Biochemist: A tryptophan sits among leucines, phenylalanines and charged side chains at this site on the ribonuclease VapC, the target of a 94-residue minibinder.

The target sequence is: MMFLLDTNVLSELRKAGDGKADVNVVAWFSNEDAVNFYVSAITLMEIEIGILRMERRDAGQGSRLRAWMRDRVLPEFSDRTLPLDTAVSLRCARLHVPDLRPERDAFIAATALVHGMTLVTRNVSDFSGCGVNLVNPWLTPPSAPRA

The starting binder is: SAERVRRLLEAALRYLGVERVRNLARFAYVFELSFLGVLRALAARRGPEAKRAVEEPIEDPEVQEVIRRFFESLGRDWEERFEEFLRRYLGDVQ

Predicted complex (target, then binder):
Amino acid sequence: MMFLLDTNVLSELRKAGDGKADVNVVAWFSNEDAVNFYVSAITLMEIEIGILRMERRDAGQGSRLRAWMRDRVLPEFSDRTLPLDTAVSLRCARLHVPDLRPERDAFIAATALVHGMTLVTRNVSDFSGCGVNLVNPWLTPPSAPRA
Amino acid sequence: SAERVRRLLEAALRYLGVERVRNLARFAYVFELSFLGVLRALAARRGPEAKRAVEEPIEDPEVQEVIRRFFESLGRDWEERFEEFLRRYLGDVQ
């Protein structure tokens, strides 16, 4: 099964290095195959925005996040970052009719729908009615270990 | 010491399986997670026998330091390095 990770999920996994991450989230991810995790280009953009803001506010912490993005996130997802292409854009348009949605949410949901992926997010209510399969790892116990 | 690291890794493979241990190493690298912290959480969910088998070696500060230094040393070749780490303590792993 292929999973599209929302930005809040990546932020939560990053907190685990500080010992602050939710144990259920970390356990859920550790029980799934990492090669099945994908991100949208929008998710990378949101992470980059957060890093740029941190660099202005706290240079030391910003530098650590920059190194993390450069050395770990971008290489890990280099083949598993999904673009905002024509197919995603046209599917996104369908989510805005009859009623507009927040633009970011519509693009993320459309990406998951185009690629047949389950969207992994804490904010499942933001995506209700989009027709996308959803998983909230804060509330979902890990699957039984496979033999 | 080396024996306790070996026992930790043996317990991890026995109760979680090699693929989940490899997957944990990937997440520990990519997201800078505590490998031992997550390993303890996963073992605890398997039951008291798995929990004890993992926790006993972890109580040794030398085991904690070996694992911490290993993950801190990783770069883009982390996957190959992790497989070498497993072989160092366990021999060939399948």

How do they meet?

Structural biologist: All the structures and binding outcomes here are predictions from computed interfaces, not measurements. On the binder's second helix, F31 rests against that tryptophan, target W68, along with L10 and L13. Binder N23 hydrogen-bonds to the target's backbone, and binder R26 forms a salt bridge with target E76. The following loop and third helix extend the interface.

Biochemist: The first variant combines L24->F and F31->T in the second helix with E32->K and L33->E in the loop. What's the effect on binding?

Structural biologist: Strongly negative, by prediction, so the starting design stays. The variant has no reliable placement on the target. Threonine probably cannot fill the hydrophobic space of binder F31, and lysine reverses the charge that pairs binder E32 with target R14 and R72. With four simultaneous edits, though, none can be singled out.

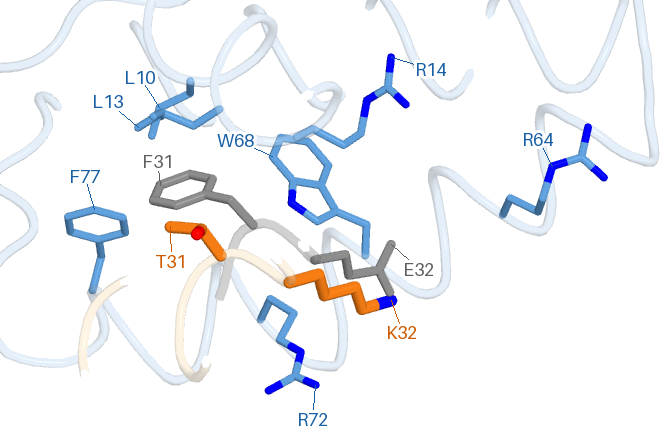
Binder edits E32->K and F31->T, with old side chains in gray, new ones in orange and target residues, including L13, R14, W68 and R72, in blue. In every panel, a dashed line is a polar contact in that particular model; the text follows the consensus of the predictions, so the two can differ.

Biochemist: Can I order R46->S, in the third helix, without worrying about losing binding?

Structural biologist: Yes, predicted binding improves greatly, making this the best design so far. The arginine lies against target P145, whereas serine has no lasting contact. Elsewhere, binder N23 and L24 settle against target S30, and binder F27 trades target A34 for L13. Removing a long side chain may let the second helix seat better.

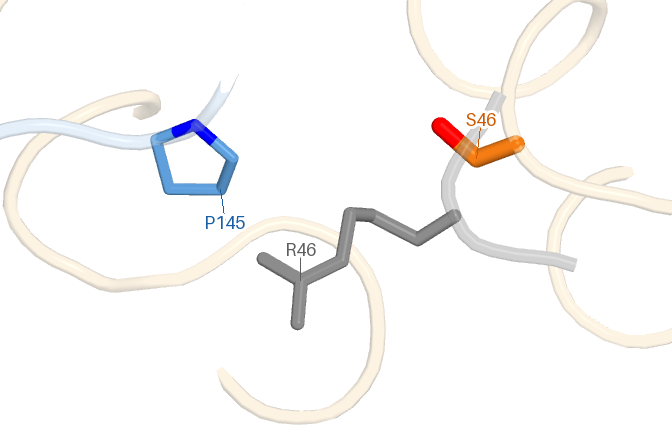
Binder edit R46->S near target P145.

Biochemist: I need a binder at least as good as that one. Does adding L33->Q clear the bar?

Structural biologist: Yes, it is predicted to surpass it, and the edit is carried forward. Leucine touches target A16 and G17, while glutamine hydrogen-bonds to the backbone of target L13. In this pose, an amide may suit the exposed backbone better than a hydrocarbon does.

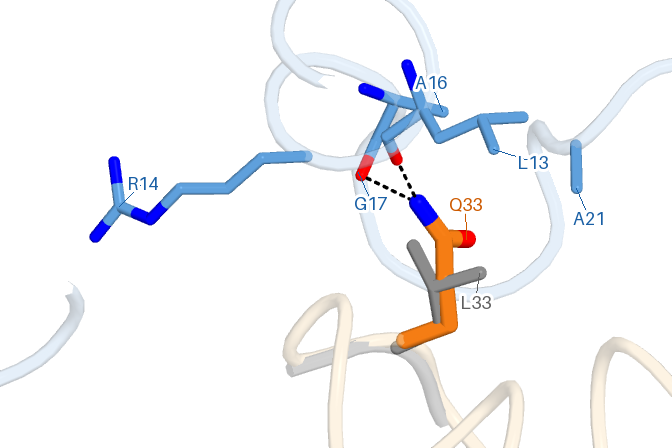
Binder edit L33->Q with target L13, A16 and G17.

Biochemist: Does going back with S46->R bring stronger binding?

Structural biologist: No, modelled binding weakens, so serine stays. Arginine only grazes target P145, and binder L24 and A41 lose touch with target V26. Both directions of this swap suggest that arginine here disturbs packing elsewhere.

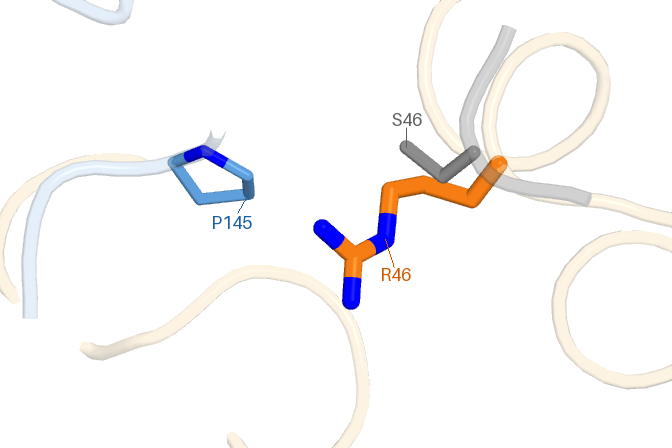
Binder edit S46->R near target P145.

Biochemist: What's the effect of F27->I, Q33->L, V38->L and L42->A together, spanning the second helix, loop and third helix?

Structural biologist: Positive, in the prediction, and this becomes the best design so far. The binder shifts its pose. Its I27 contacts target F29 and F37, where phenylalanine meets L13, V25 and F29. Binder L33 gives up glutamine's hydrogen bond to lie against target L13 and F29. Binder L38 reaches beyond target V26 to F29 and S30, while A42 largely withdraws from target A27 and S30. Aliphatic side chains thus gather around target F29, a plausible source of the gain, but the credit belongs to the whole set.

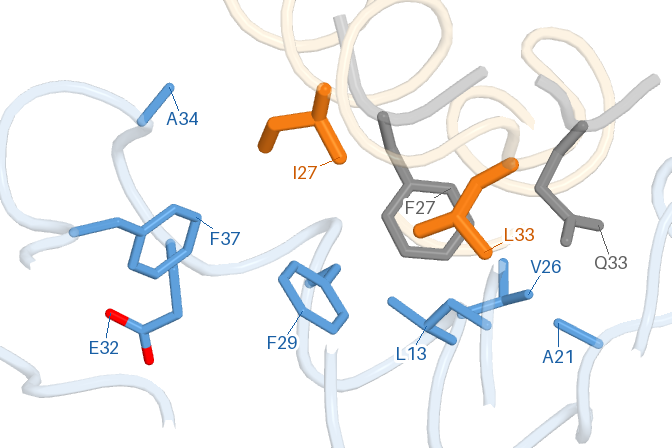
Binder edits F27->I and Q33->L with target L13, V26, F29 and F37.

Biochemist: Can I order G75->S, in a later loop, without losing binding?

Structural biologist: Yes, binding is expected to hold steady. Neither residue keeps a contact with the target. Binder V30 and E32 lose their contacts with target W68 at no evident cost. With nothing gained, glycine stays.

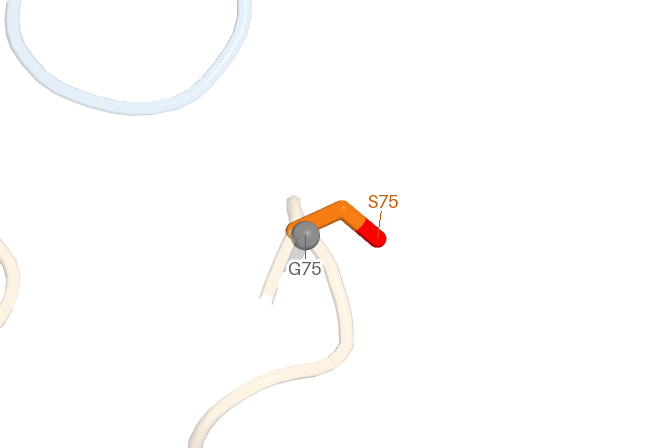
Binder edit G75->S, with no target residue near enough to draw.

Biochemist: Is the L38->F variant at least as good as the best design so far?

Structural biologist: No, its predicted binding falls short. The ring touches the same target residues as leucine, V26, F29 and S30, but binder F31 and L33 both lose target F29, and F31 also loses target F77. The extra bulk seems to hold its neighbors away from the hydrophobic patch.

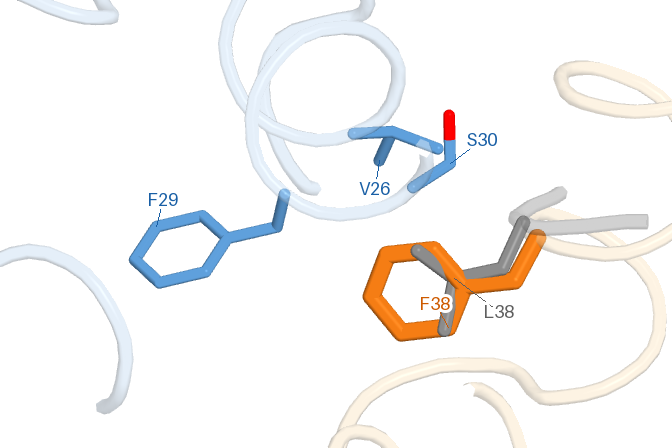
Binder edit L38->F with target V26, F29 and S30.

Biochemist: Does L33->I bring about stronger binding?

Structural biologist: No, computed binding matches the best design so far, which keeps leucine. Isoleucine retains target L13 and F29 and adds V26. The patch appears to accept either branching pattern, and an added contact need not mean a gain.

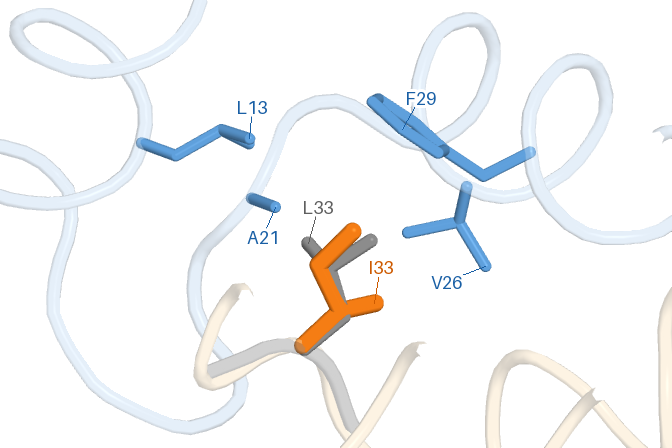
Binder edit L33->I with target L13, V26 and F29.

Biochemist: What's the effect of Y29->D, in the second helix?

Structural biologist: Negative, as modelled. Tyrosine lies along target R72, hydrogen-bonds to it through the binder's backbone, and also bonds to the backbone of target D71. Aspartate loses those hydrogen bonds and forms a salt bridge with R72, while binder E32 loses its own bridge to that arginine. The new charge pair probably just replaces an existing one, leaving tyrosine's bonds uncompensated.

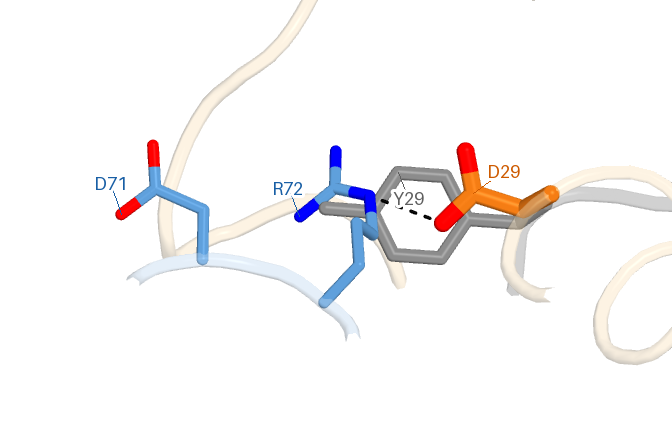
Binder edit Y29->D with target D71 and R72.

Biochemist: Can I safely order R26->S, a turn earlier on that helix?

Structural biologist: No, binding is predicted to drop sharply. Arginine stretches across target A34 and E76 and pairs with the glutamate's charge. Serine scarcely reaches either, and binder I27 loses target F37. The position seems to need a side chain long enough to engage E76.

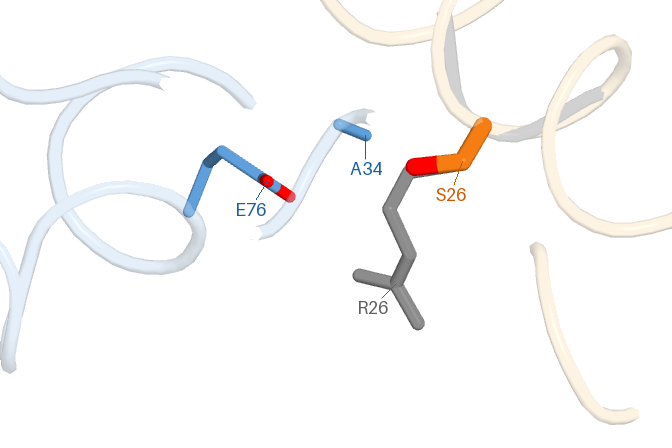
Binder edit R26->S with target A34 and E76.

Biochemist: Does L24->F on its own clear the bar set by the best design so far?

Structural biologist: Yes, it matches it in the prediction, though leucine stays. Both side chains rest on target S30, so there appears to be room for a ring. That hints that the other edits account for the first variant's result, although the surrounding design now differs.

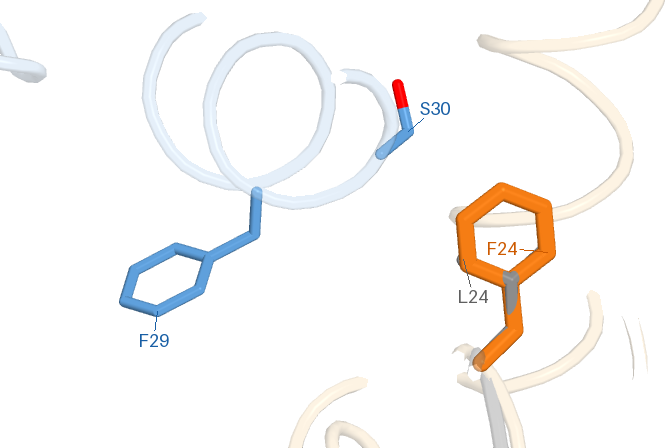
Binder edit L24->F with target F29 and S30.

Biochemist: Does R26->H strengthen binding?

Structural biologist: No, predicted binding is about level, and arginine is kept. Histidine still contacts target A34 and E76, with a hydrogen bond to E76 replacing the salt bridge. Set beside serine, this suggests that packing and a polar bond to E76 matter more than a full positive charge. Binder I27 loses target F37 here too, so that loss alone is unlikely to explain the serine result.

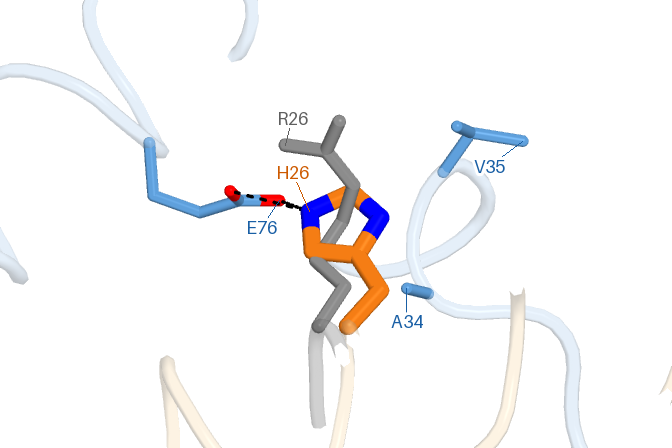
Binder edit R26->H with target A34, V35 and E76.

Biochemist: What does L24->N do to binding?

Structural biologist: The predicted effect is strongly negative. Leucine sits against target S30, but the asparagine variant has no trustworthy pose from which to read contacts. Since phenylalanine is tolerated, a large hydrophobic side chain may be needed to support the interface or the binder's own fold. Asparagine is also a poor helix former.

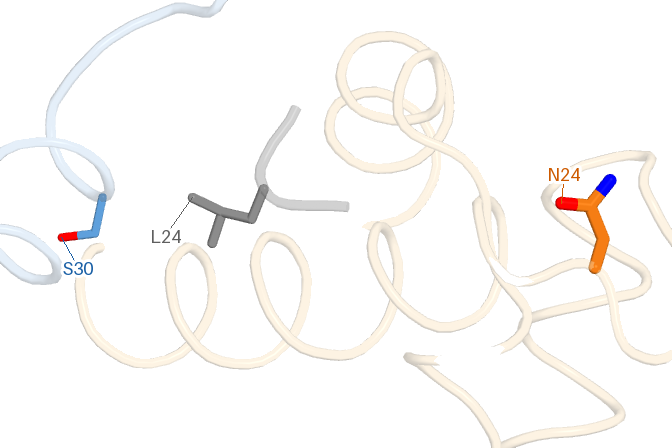
Binder edit L24->N near target S30, with the variant laid onto the earlier design's pose.

Biochemist: Can I order R20->K, earlier in the second helix, without losing binding?

Structural biologist: Yes, computed binding holds steady. Arginine only brushes target S30 and N31, while lysine hydrogen-bonds to the backbone of S30. Such a bond at the rim competes with water and may be worth little. Arginine stays.

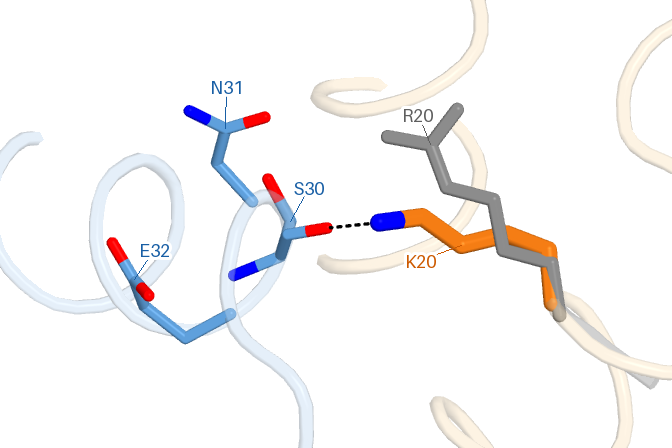
Binder edit R20->K with target S30, N31 and E32.

Biochemist: Does A41->G, in the third helix, measure up to the best design so far?

Structural biologist: Yes, it is predicted to match it, without replacing it. Alanine's methyl group touches target A27, whereas glycine makes only glancing contact with target S30. That small piece of packing looks dispensable.

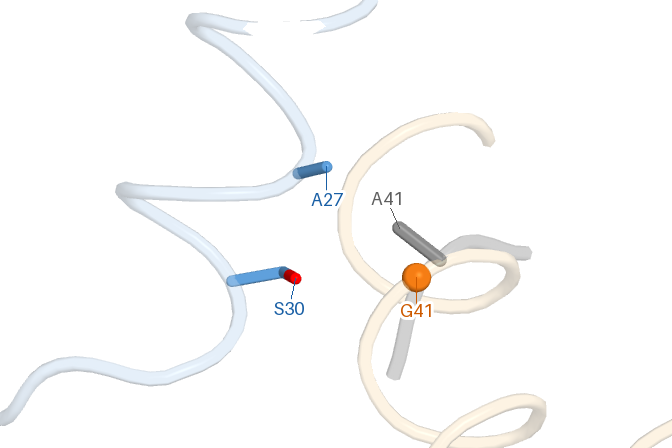
Binder edit A41->G with target A27 and S30.

Biochemist: Does G37->P, in the same helix, give stronger binding?

Structural biologist: No, modelled binding is about the same, so glycine remains. Either residue just skims target V26. Proline often disrupts helices, but it may be tolerated here because it sits near the helix's start.

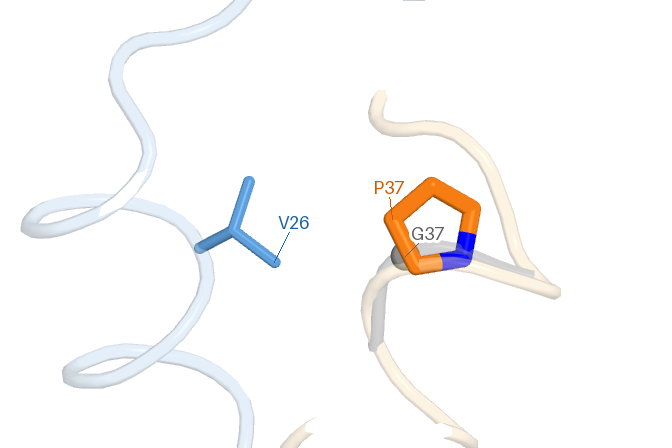
Binder edit G37->P near target V26.

Biochemist: Back on the second helix, what's the effect of N23->H?

Structural biologist: Very negative, according to the prediction. Asparagine hydrogen-bonds to the backbone of target E32 and A34 and nestles against D33. Histidine loses those bonds and hardly touches that loop. Binder R20 picks up a backbone hydrogen bond with target E32 and a salt bridge with D33, without making up the difference. The compact amide, both donor and acceptor, probably fits this backbone in a way the ring cannot.

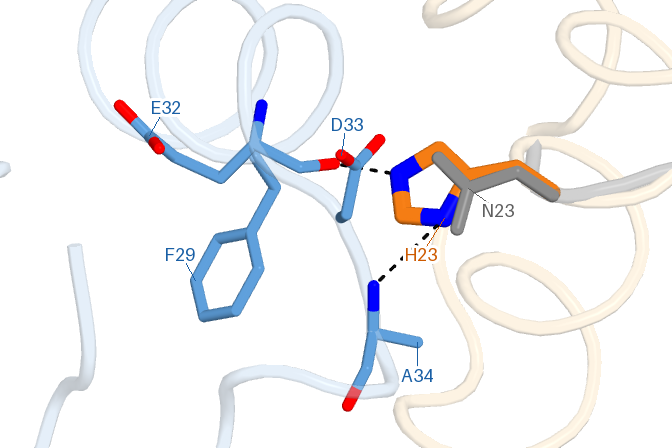
Binder edit N23->H with target E32, D33 and A34.

Biochemist: Can I order the loop edit R76->P without worrying about binding?

Structural biologist: Yes, expected binding is essentially unchanged, and the edit is not carried forward. Arginine forms a salt bridge with target D71 but also sits near the positive target R70. Proline still touches D71 and removes both attraction and repulsion, which may roughly cancel.

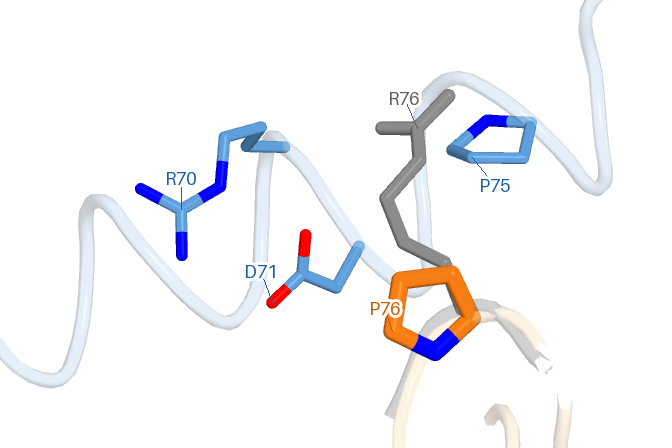
Binder edit R76->P with target R70, D71 and P75.

Biochemist: Which design is best overall?

Structural biologist: The one carrying F27->I, V38->L, L42->A and R46->S, with position 33 back at leucine. It is predicted to bind far better than the start, and its interface is modelled with confidence.

Its sequence is: SAERVRRLLEAALRYLGVERVRNLARIAYVFELSFLGLLRAAAARSGPEAKRAVEEPIEDPEVQEVIRRFFESLGRDWEERFEEFLRRYLGDVQ

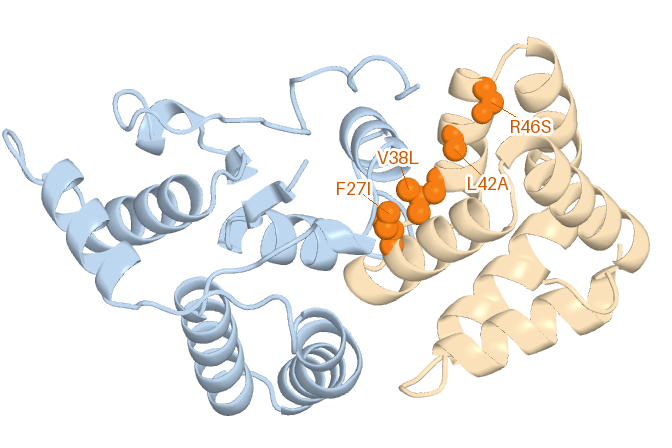
The whole final complex, with the target in pale blue, the binder in pale orange and side chains that differ from the start as orange spheres.

Biochemist: So what does this target want from a binder?

Structural biologist: The predictions favor a hydrophobic center, with binder F31 against target L5, L10, L13, F29, F37 and F77, and aliphatic side chains at binder positions 27, 33 and 38 surrounding target F29. Around it, they favor asparagine at 23 for the target's loop backbone, arginine or histidine at 26 for target E76, tyrosine at 29 for target D71 and R72, and a large hydrophobic residue at 24. Serine is preferred at 46, while positions 20, 37, 41, 75 and 76 tolerate the edits tried.

They argue against a ring at 38, arginine at 46, histidine at 23, and short polar replacements at 24, 26 or 29. Above all, they favor preserving the fit of the center and the polar bonds beside it over adding contacts at the rim.